Substitutions in a nanobody against a Clostridium NatK-like domain

The starting design was a 116-residue nanobody, modelled against a largely helical face of a sensor histidine kinase NatK-like C-terminal domain-containing protein from Clostridium. None of these binders was made or assayed, and all structures and outcomes were computed. Numbering is sequential along each chain, with no antibody scheme applied.

Target sequence: MDNNDIESAEKYLKKITKSVESLNLKVNTGNPFADAVISEKYNICINKNIEFKCNVKIPPNFKIDPFDLCILLANALDNAIEASDKIAQKNMLKFIHIRTILNKSFIIFEIKNSILGYLSENNLTTSKDDASNHGLGLLIIKNTANKYLGTTYIETSENLFTLNIMLQT

Starting nanobody: QVQLQESGGGLVQAGGSLRLSCVASGRTLSSNLNVWFRQAPGKERKFVAAILKGYTYEAESVKGRFTISRDNAKNTVHLQMNSLKPEDTAVYYCHSFDLSKSKEYWGKGTQVTVSS

The two are predicted to dock like this:
Amino acid sequence: MDNNDIESAEKYLKKITKSVESLNLKVNTGNPFADAVISEKYNICINKNIEFKCNVKIPPNFKIDPFDLCILLANALDNAIEASDKIAQKNMLKFIHIRTILNKSFIIFEIKNSILGYLSENNLTTSKDDASNHGLGLLIIKNTANKYLGTTYIETSENLFTLNIMLQT
Amino acid sequence: QVQLQESGGGLVQAGGSLRLSCVASGRTLSSNLNVWFRQAPGKERKFVAAILKGYTYEAESVKGRFTISRDNAKNTVHLQMNSLKPEDTAVYYCHSFDLSKSKEYWGKGTQVTVSS
Repeated sequence: MDNNDIESAEKYLKKITKSVESLNLKVNTGNPFADAVISEKYNICINKNIEFKCNVKIPPNFKIDPFDLCILLANALDNAIEASDKIAQKNMLKFIHIRTILNKSFIIFEIKNSILGYLSENNLTTSKDDASNHGLGLLIIKNTANKYLGTTYIETSENLFTLNIMLQT
Repeated sequence: QVQLQESGGGLVQAGGSLRLSCVASGRTLSSNLNVWFRQAPGKERKFVAAILKGYTYEAESVKGRFTISRDNAKNTVHLQMNSLKPEDTAVYYCHSFDLSKSKEYWGKGTQVTVSS
């Protein structure tokens, strides 16, 4: 077996290993469009060594356009991945946890991710949504929440960033 | 390098049918969220229907009249529009969303005009 054959086999094995790891997370939110988005972002988290937890449940009678749902979740998770991926310290856990908080009148998507503590003290944005400071992804999320008579708000602590997206049902 | 091309629009009488098609080049549609939007003159663009991995969803305003489908062999998404009403008059846009890269692709649109 020459060097090209060994390199090809190693590349193929690496692909299989990543595929098996992505199959370990079974996303079942009750909405197949949300399931697909979350699964794709989980695969990215695996590749970036970001711990990912999902406790999302979407009621079957929640009326949201699939495009709005996919855009909202994709942008929220991309922001969380980007922020968590900036952690260069070897001994810091990189993690994302997404869940839903439900009642009869609304659904809240809560996305928590790890951050470096010095950012929370120098540029703190708590309980405030300012799209001009957070780029295009947060503007898209805010506009989508407004379409569903909802809101967004952010909470930051030393090592934790939390985005809350509230939508009326 | 994704290009979306819509076809099948035109003029039709109320109660008639049209079938829109959206063909993609340079990227398979079968793994993306594929959406039809429409925009009437002077109005905002509105969601019509979506398909992802065999799951479909049609907006309430068109449910029972419009059906979204996909032909994977031809890399084509269709919108079957039945029982057309003058209110359905709009430019119809094909849209594809890459879930992994969070990237949107838009077609140029095809005109549908429903006469009374």

The nanobody surrounded target F67 with L33, V35, F37, H95 and E104. Its CDR2 residues A50, L52, Y55 and Y57 covered target P32, F33, A36 and P66, while framework F47 met target D65 and P66. In CDR3, F97 and L99 lay against the target's helices, and the stretch from L99 to S102 supplied hydrogen bonds. Each trial modified the parent sequence, meaning the best design up to that point.

The first trial was S100A in CDR3, where the serine had hydrogen-bonded to target K41 through its backbone. Relative to the parent sequence, S100A made the predicted interaction stronger. Alanine kept the backbone bond and added packing against target E40. The hydroxyl was apparently dispensable, and a small nonpolar group may have sat better beside the glutamate's carbon chain. S100A was carried forward.

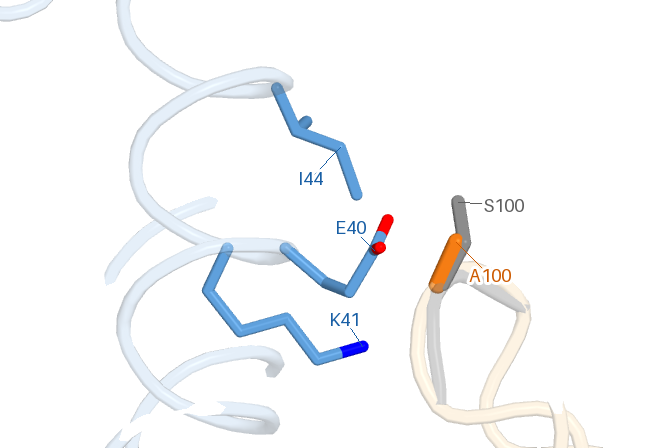
S100A near target E40, K41 and I44, with the old side chain in gray, the new one in orange and target residues in blue. Here and below, any dashes link polar atoms that lie close in one sampled model; the text goes by what most predictions agree on, which may be fewer bonds.

Next came Y57F in CDR2, where the tyrosine had rested on target F33 and P66. The variant was expected to bind much less tightly than the parent sequence. Phenylalanine kept the same partners, although binder A100 lost touch with target E40. The local contacts did not explain so large a cost for removing a hydroxyl. Y57 stayed.

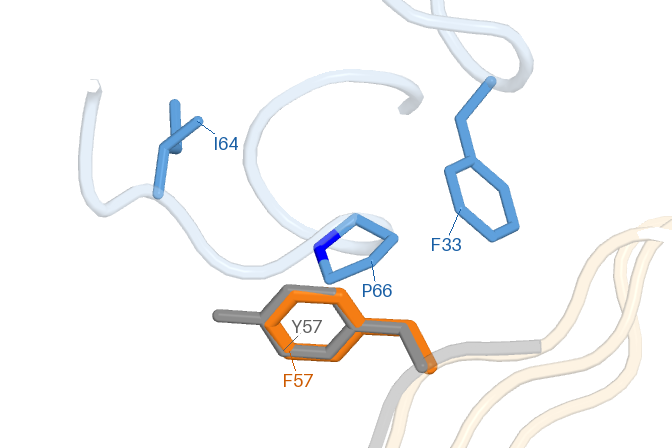
Y57F with target F33, I64 and P66.

A100E replaced the alanine that lay against target E40 and bonded to K41 through its backbone. When it was introduced, predicted binding was greatly weakened. Those contacts survived, but the new carboxylate sat close to that of target E40, and binder L99 lost contact with target C70. Repulsion between the acids was the likely cause, and alanine was retained.

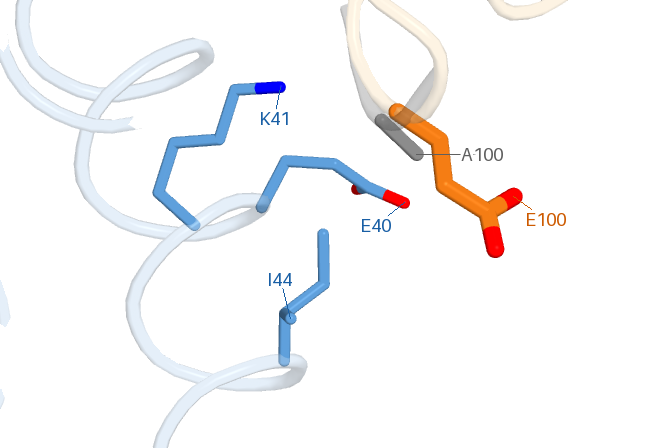
A100E beside target E40, K41 and I44.

V35W enlarged a CDR1 residue that had touched target F67. In the model, this variant was a far worse binder than the parent sequence, and no reliable binding arrangement emerged. With several binder side chains already gathered around target F67, there was probably no room for an indole ring. Valine remained.

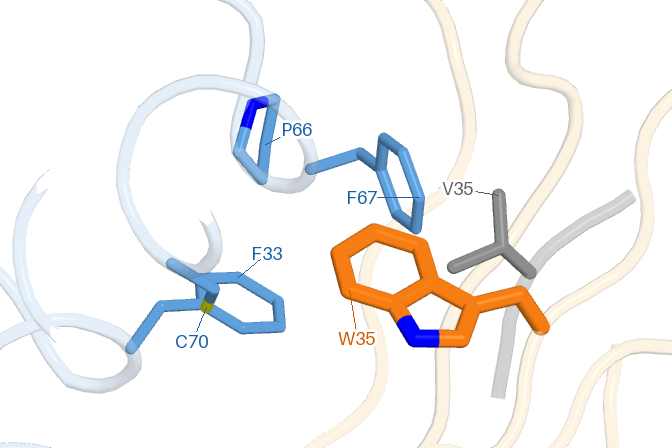
V35W with target F33, P66, F67 and C70.

S102Y changed the CDR3 serine that had hydrogen-bonded to target K41 and D78. With this substitution, the complex was predicted to form much less readily, and the nanobody could not be placed with confidence. Tyrosine also has a hydroxyl, but holds it much farther from the backbone, plausibly beyond the spot where the serine met its partners. The substitution was dropped.

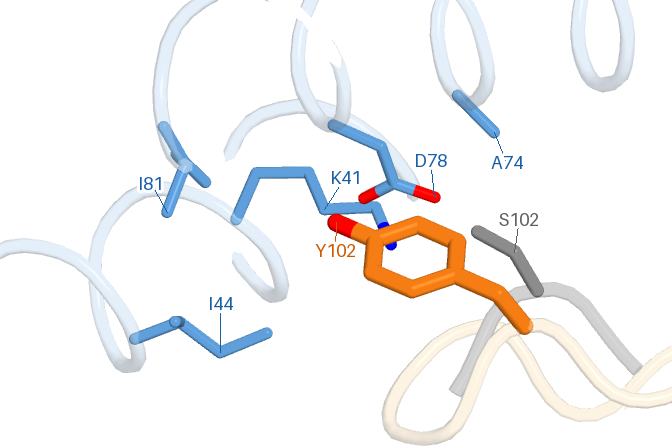
S102Y laid onto the earlier design's pose, with target K41, I44, A74, D78 and I81.

E104W put an aromatic ring in place of a CDR3 glutamate that had leaned on target F67. It made the computed interaction far weaker than that of the parent sequence. Tryptophan still reached target F67, but binder H95 no longer did, and binder L99 lost target V37. The bulky ring seemed to have disturbed its neighbours' packing, and E104 was kept.

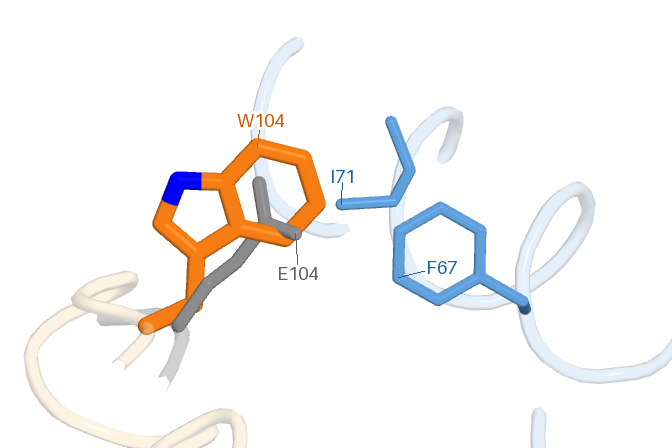
E104W next to target F67 and I71.

Y55R exchanged the CDR2 tyrosine lying on target P32 for arginine. This variant was expected to hold the target much less tightly than the parent sequence. Arginine still touched the proline, so the contacts alone gave no explanation. Aromatic faces often stack well on proline rings, and a flexible, charged chain may have been a poor replacement. Tyrosine stayed.

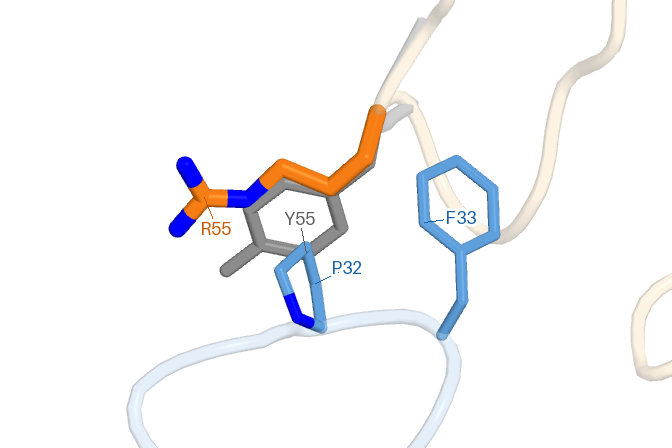
Y55R with target P32 and F33.

L33V shortened the binder's CDR1 leucine, which had spanned target F33, F67 and C70. Once it was introduced, modelled binding was sharply weakened. Valine reached only target F33, and binder A100 lost target E40. New contacts from binder A50 to target F33 and from binder E104 to target I71 did not compensate. Leucine's length appeared necessary to bridge this hydrophobic patch, and it was retained.

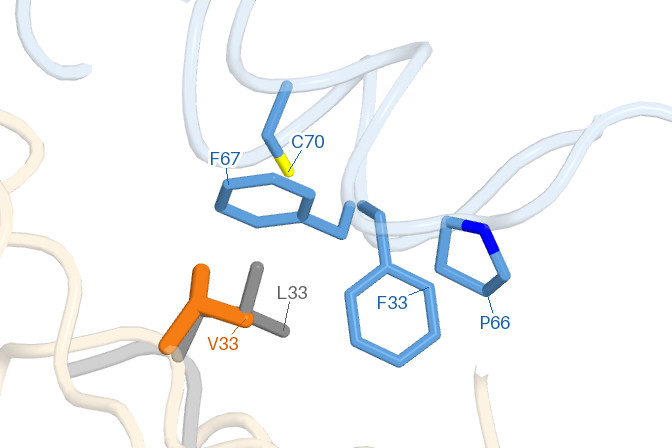
L33V among target F33, P66, F67 and C70.

The next trial combined Y57F and S102T. The tyrosine had packed against target F33 and P66, and the serine had bonded to target K41 and D78. The double variant was a better predicted binder than the parent sequence. F57 kept the tyrosine's partners, while T102 preserved the hydrogen bonds and also touched target A74. Since Y57F alone had fared badly, the gain probably came from threonine's extra methyl group, although the substitutions may have depended on each other. Both were carried forward.

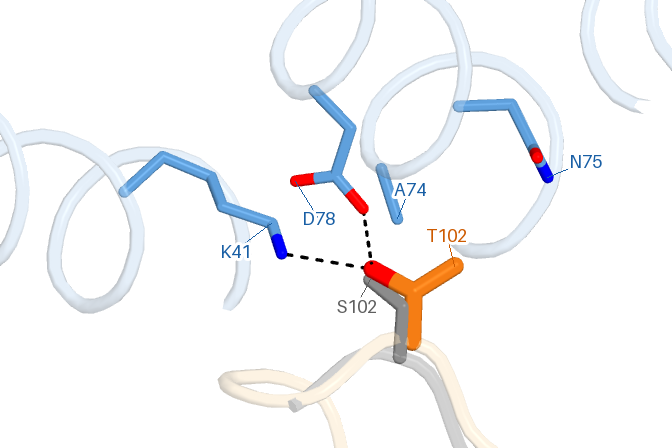
S102T with target K41, A74, N75 and D78.

L52D and E104L were then made together. Binder L52 had covered target F33 and A36, and binder E104 had touched target F67. With this pair, the complex was predicted to form far less readily, and its geometry was left uncertain. Placing aspartate against a nonpolar surface was a plausible cause, but the loss could not be assigned to either substitution alone. Neither was adopted.

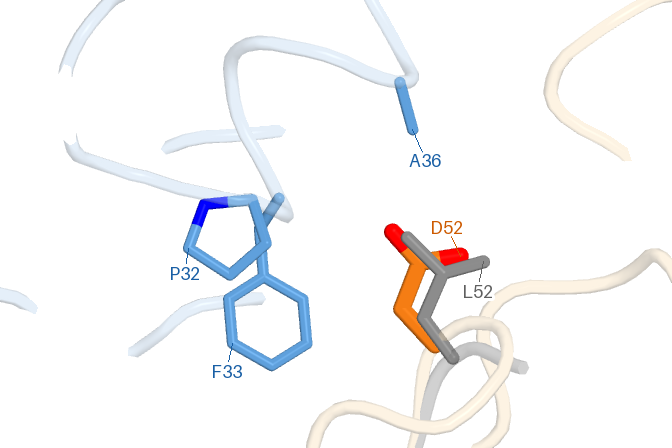
L52D laid onto the earlier design's pose, with target P32, F33 and A36.

F97T was paired with K101L in CDR3. The phenylalanine had lain across target C70, I71 and A74, whereas the lysine had only grazed target K41. Relative to the parent sequence, the pair made the predicted interaction much weaker, with no dependable placement on the target. Losing the ring's broad contact seemed the likelier reason, though K101L could have contributed. Both were discarded.

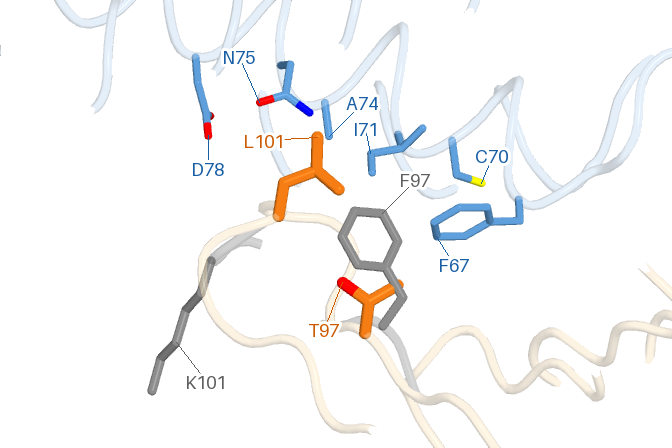
F97T and K101L laid onto the earlier design's pose, with target F67, C70, I71, A74, N75 and D78.

G54E added a side chain at a CDR2 position that had made no consistent contact with the target. The variant was expected to bind more tightly than the parent sequence. Glutamate made no lasting contact either, so the interface did not explain the gain. An effect on loop shape or overall charge was possible. G54E was carried forward.

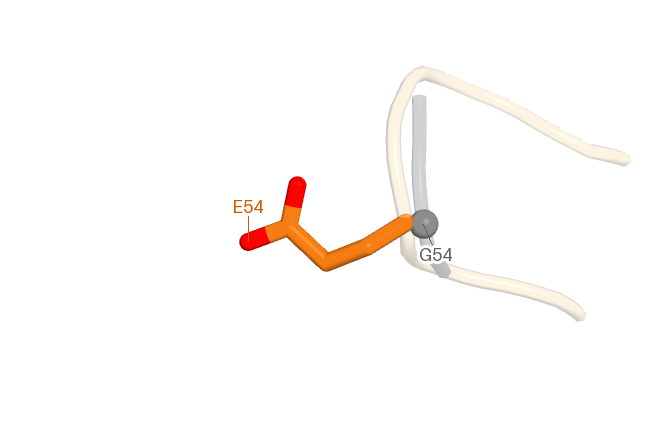
G54E, with no target residue close enough to be drawn.

T102S restored serine where threonine had bonded to target K41 and D78 and touched A74. When it was introduced, predicted binding was greatly weakened. The hydrogen bonds persisted, but the contact with target A74 vanished, and renewed packing of binder L99 against target E40 did not make up for it. This reversal isolated threonine's methyl group and supported its role in the earlier double substitution. T102 stayed.

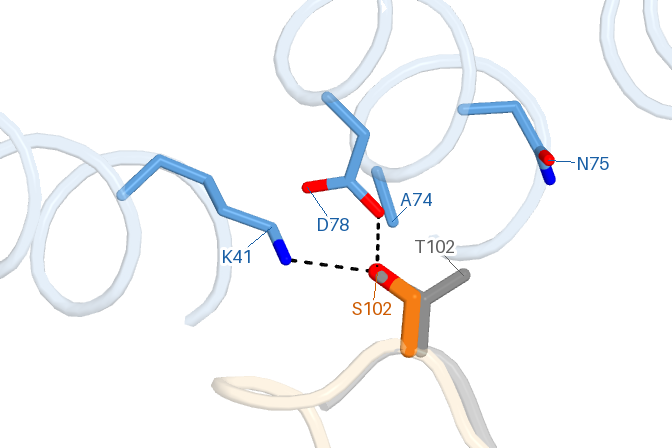
T102S with target K41, A74, N75 and D78.

F57I replaced the binder ring resting on target F33 and P66 with a branched aliphatic chain. The variant was computed to be a worse binder than the parent sequence. Isoleucine touched the same residues, so any difference presumably lay in the quality of the fit, with a flat ring covering them better. F57 was kept.

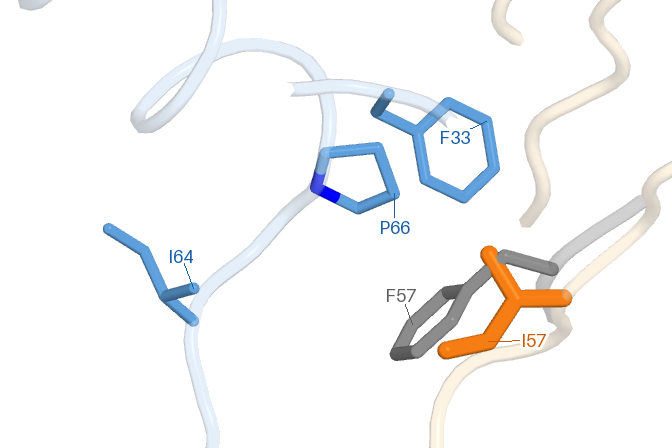
F57I with target F33, I64 and P66.

F97E put an acid in place of the binder phenylalanine that covered target C70, I71 and A74. With it, the complex was predicted to form much less readily, and no convincing bound arrangement was found. Like the earlier threonine, glutamate lacked a broad hydrophobic face, and it would also have brought a charge onto a nonpolar patch. F97 remained.

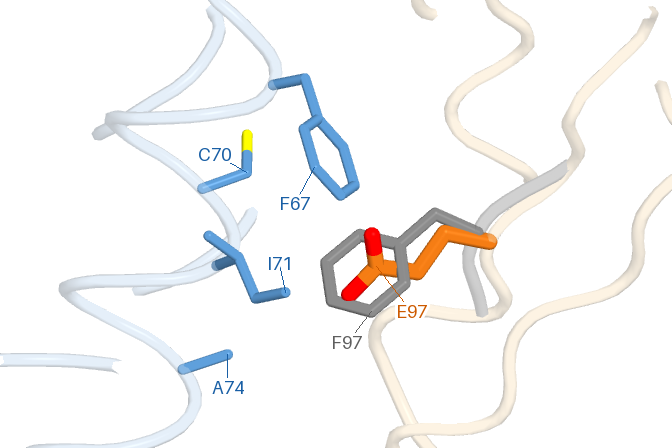
F97E laid onto the earlier design's pose, with target F67, C70, I71 and A74.

The best design overall carried G54E, Y57F, S100A and S102T. It was predicted to bind far better than the starting nanobody, with a confidently modelled interface that kept the original layout.

Final nanobody: QVQLQESGGGLVQAGGSLRLSCVASGRTLSSNLNVWFRQAPGKERKFVAAILKEYTFEAESVKGRFTISRDNAKNTVHLQMNSLKPEDTAVYYCHSFDLAKTKEYWGKGTQVTVSS

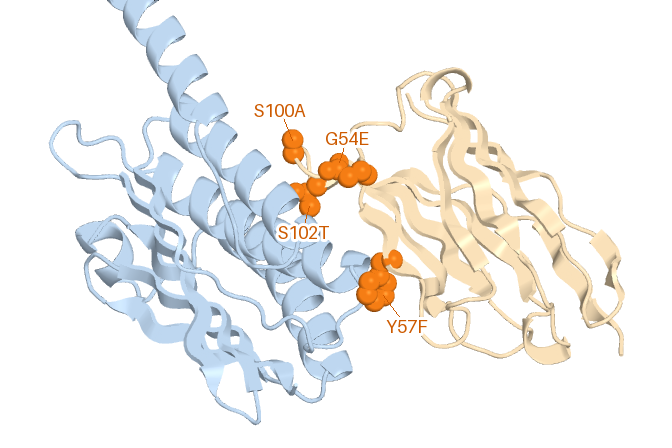
The whole final complex, with the target in pale blue, the binder in pale orange and the side chains that differ from the start as orange spheres.

The predictions favored a closely fitted hydrophobic surface over target F33, P66, F67 and C70. On the binder, that meant leucine's reach at 33, a compact valine at 35, and aromatic rings at 55, on target P32, and at 97, across target C70, I71 and A74. At binder 57, phenylalanine beat isoleucine, but its replacement of tyrosine was accepted only alongside T102. Binder F37, F47, A50, H95 and L99 also carried the interface but were never varied, and L52 was changed only as part of a pair.

At the polar edge, the predictions favored small residues: alanine at binder 100 beside target E40, and threonine at 102, whose hydroxyl could meet target K41 and D78 while its methyl reached A74. Glutamate at binder 54 was also favored, for no evident reason at the interface. They argued against acids at binder 97 or 100, arginine at 55, a shorter chain at 33, and the bulk of tryptophan at 35 or 104 or of tyrosine at 102.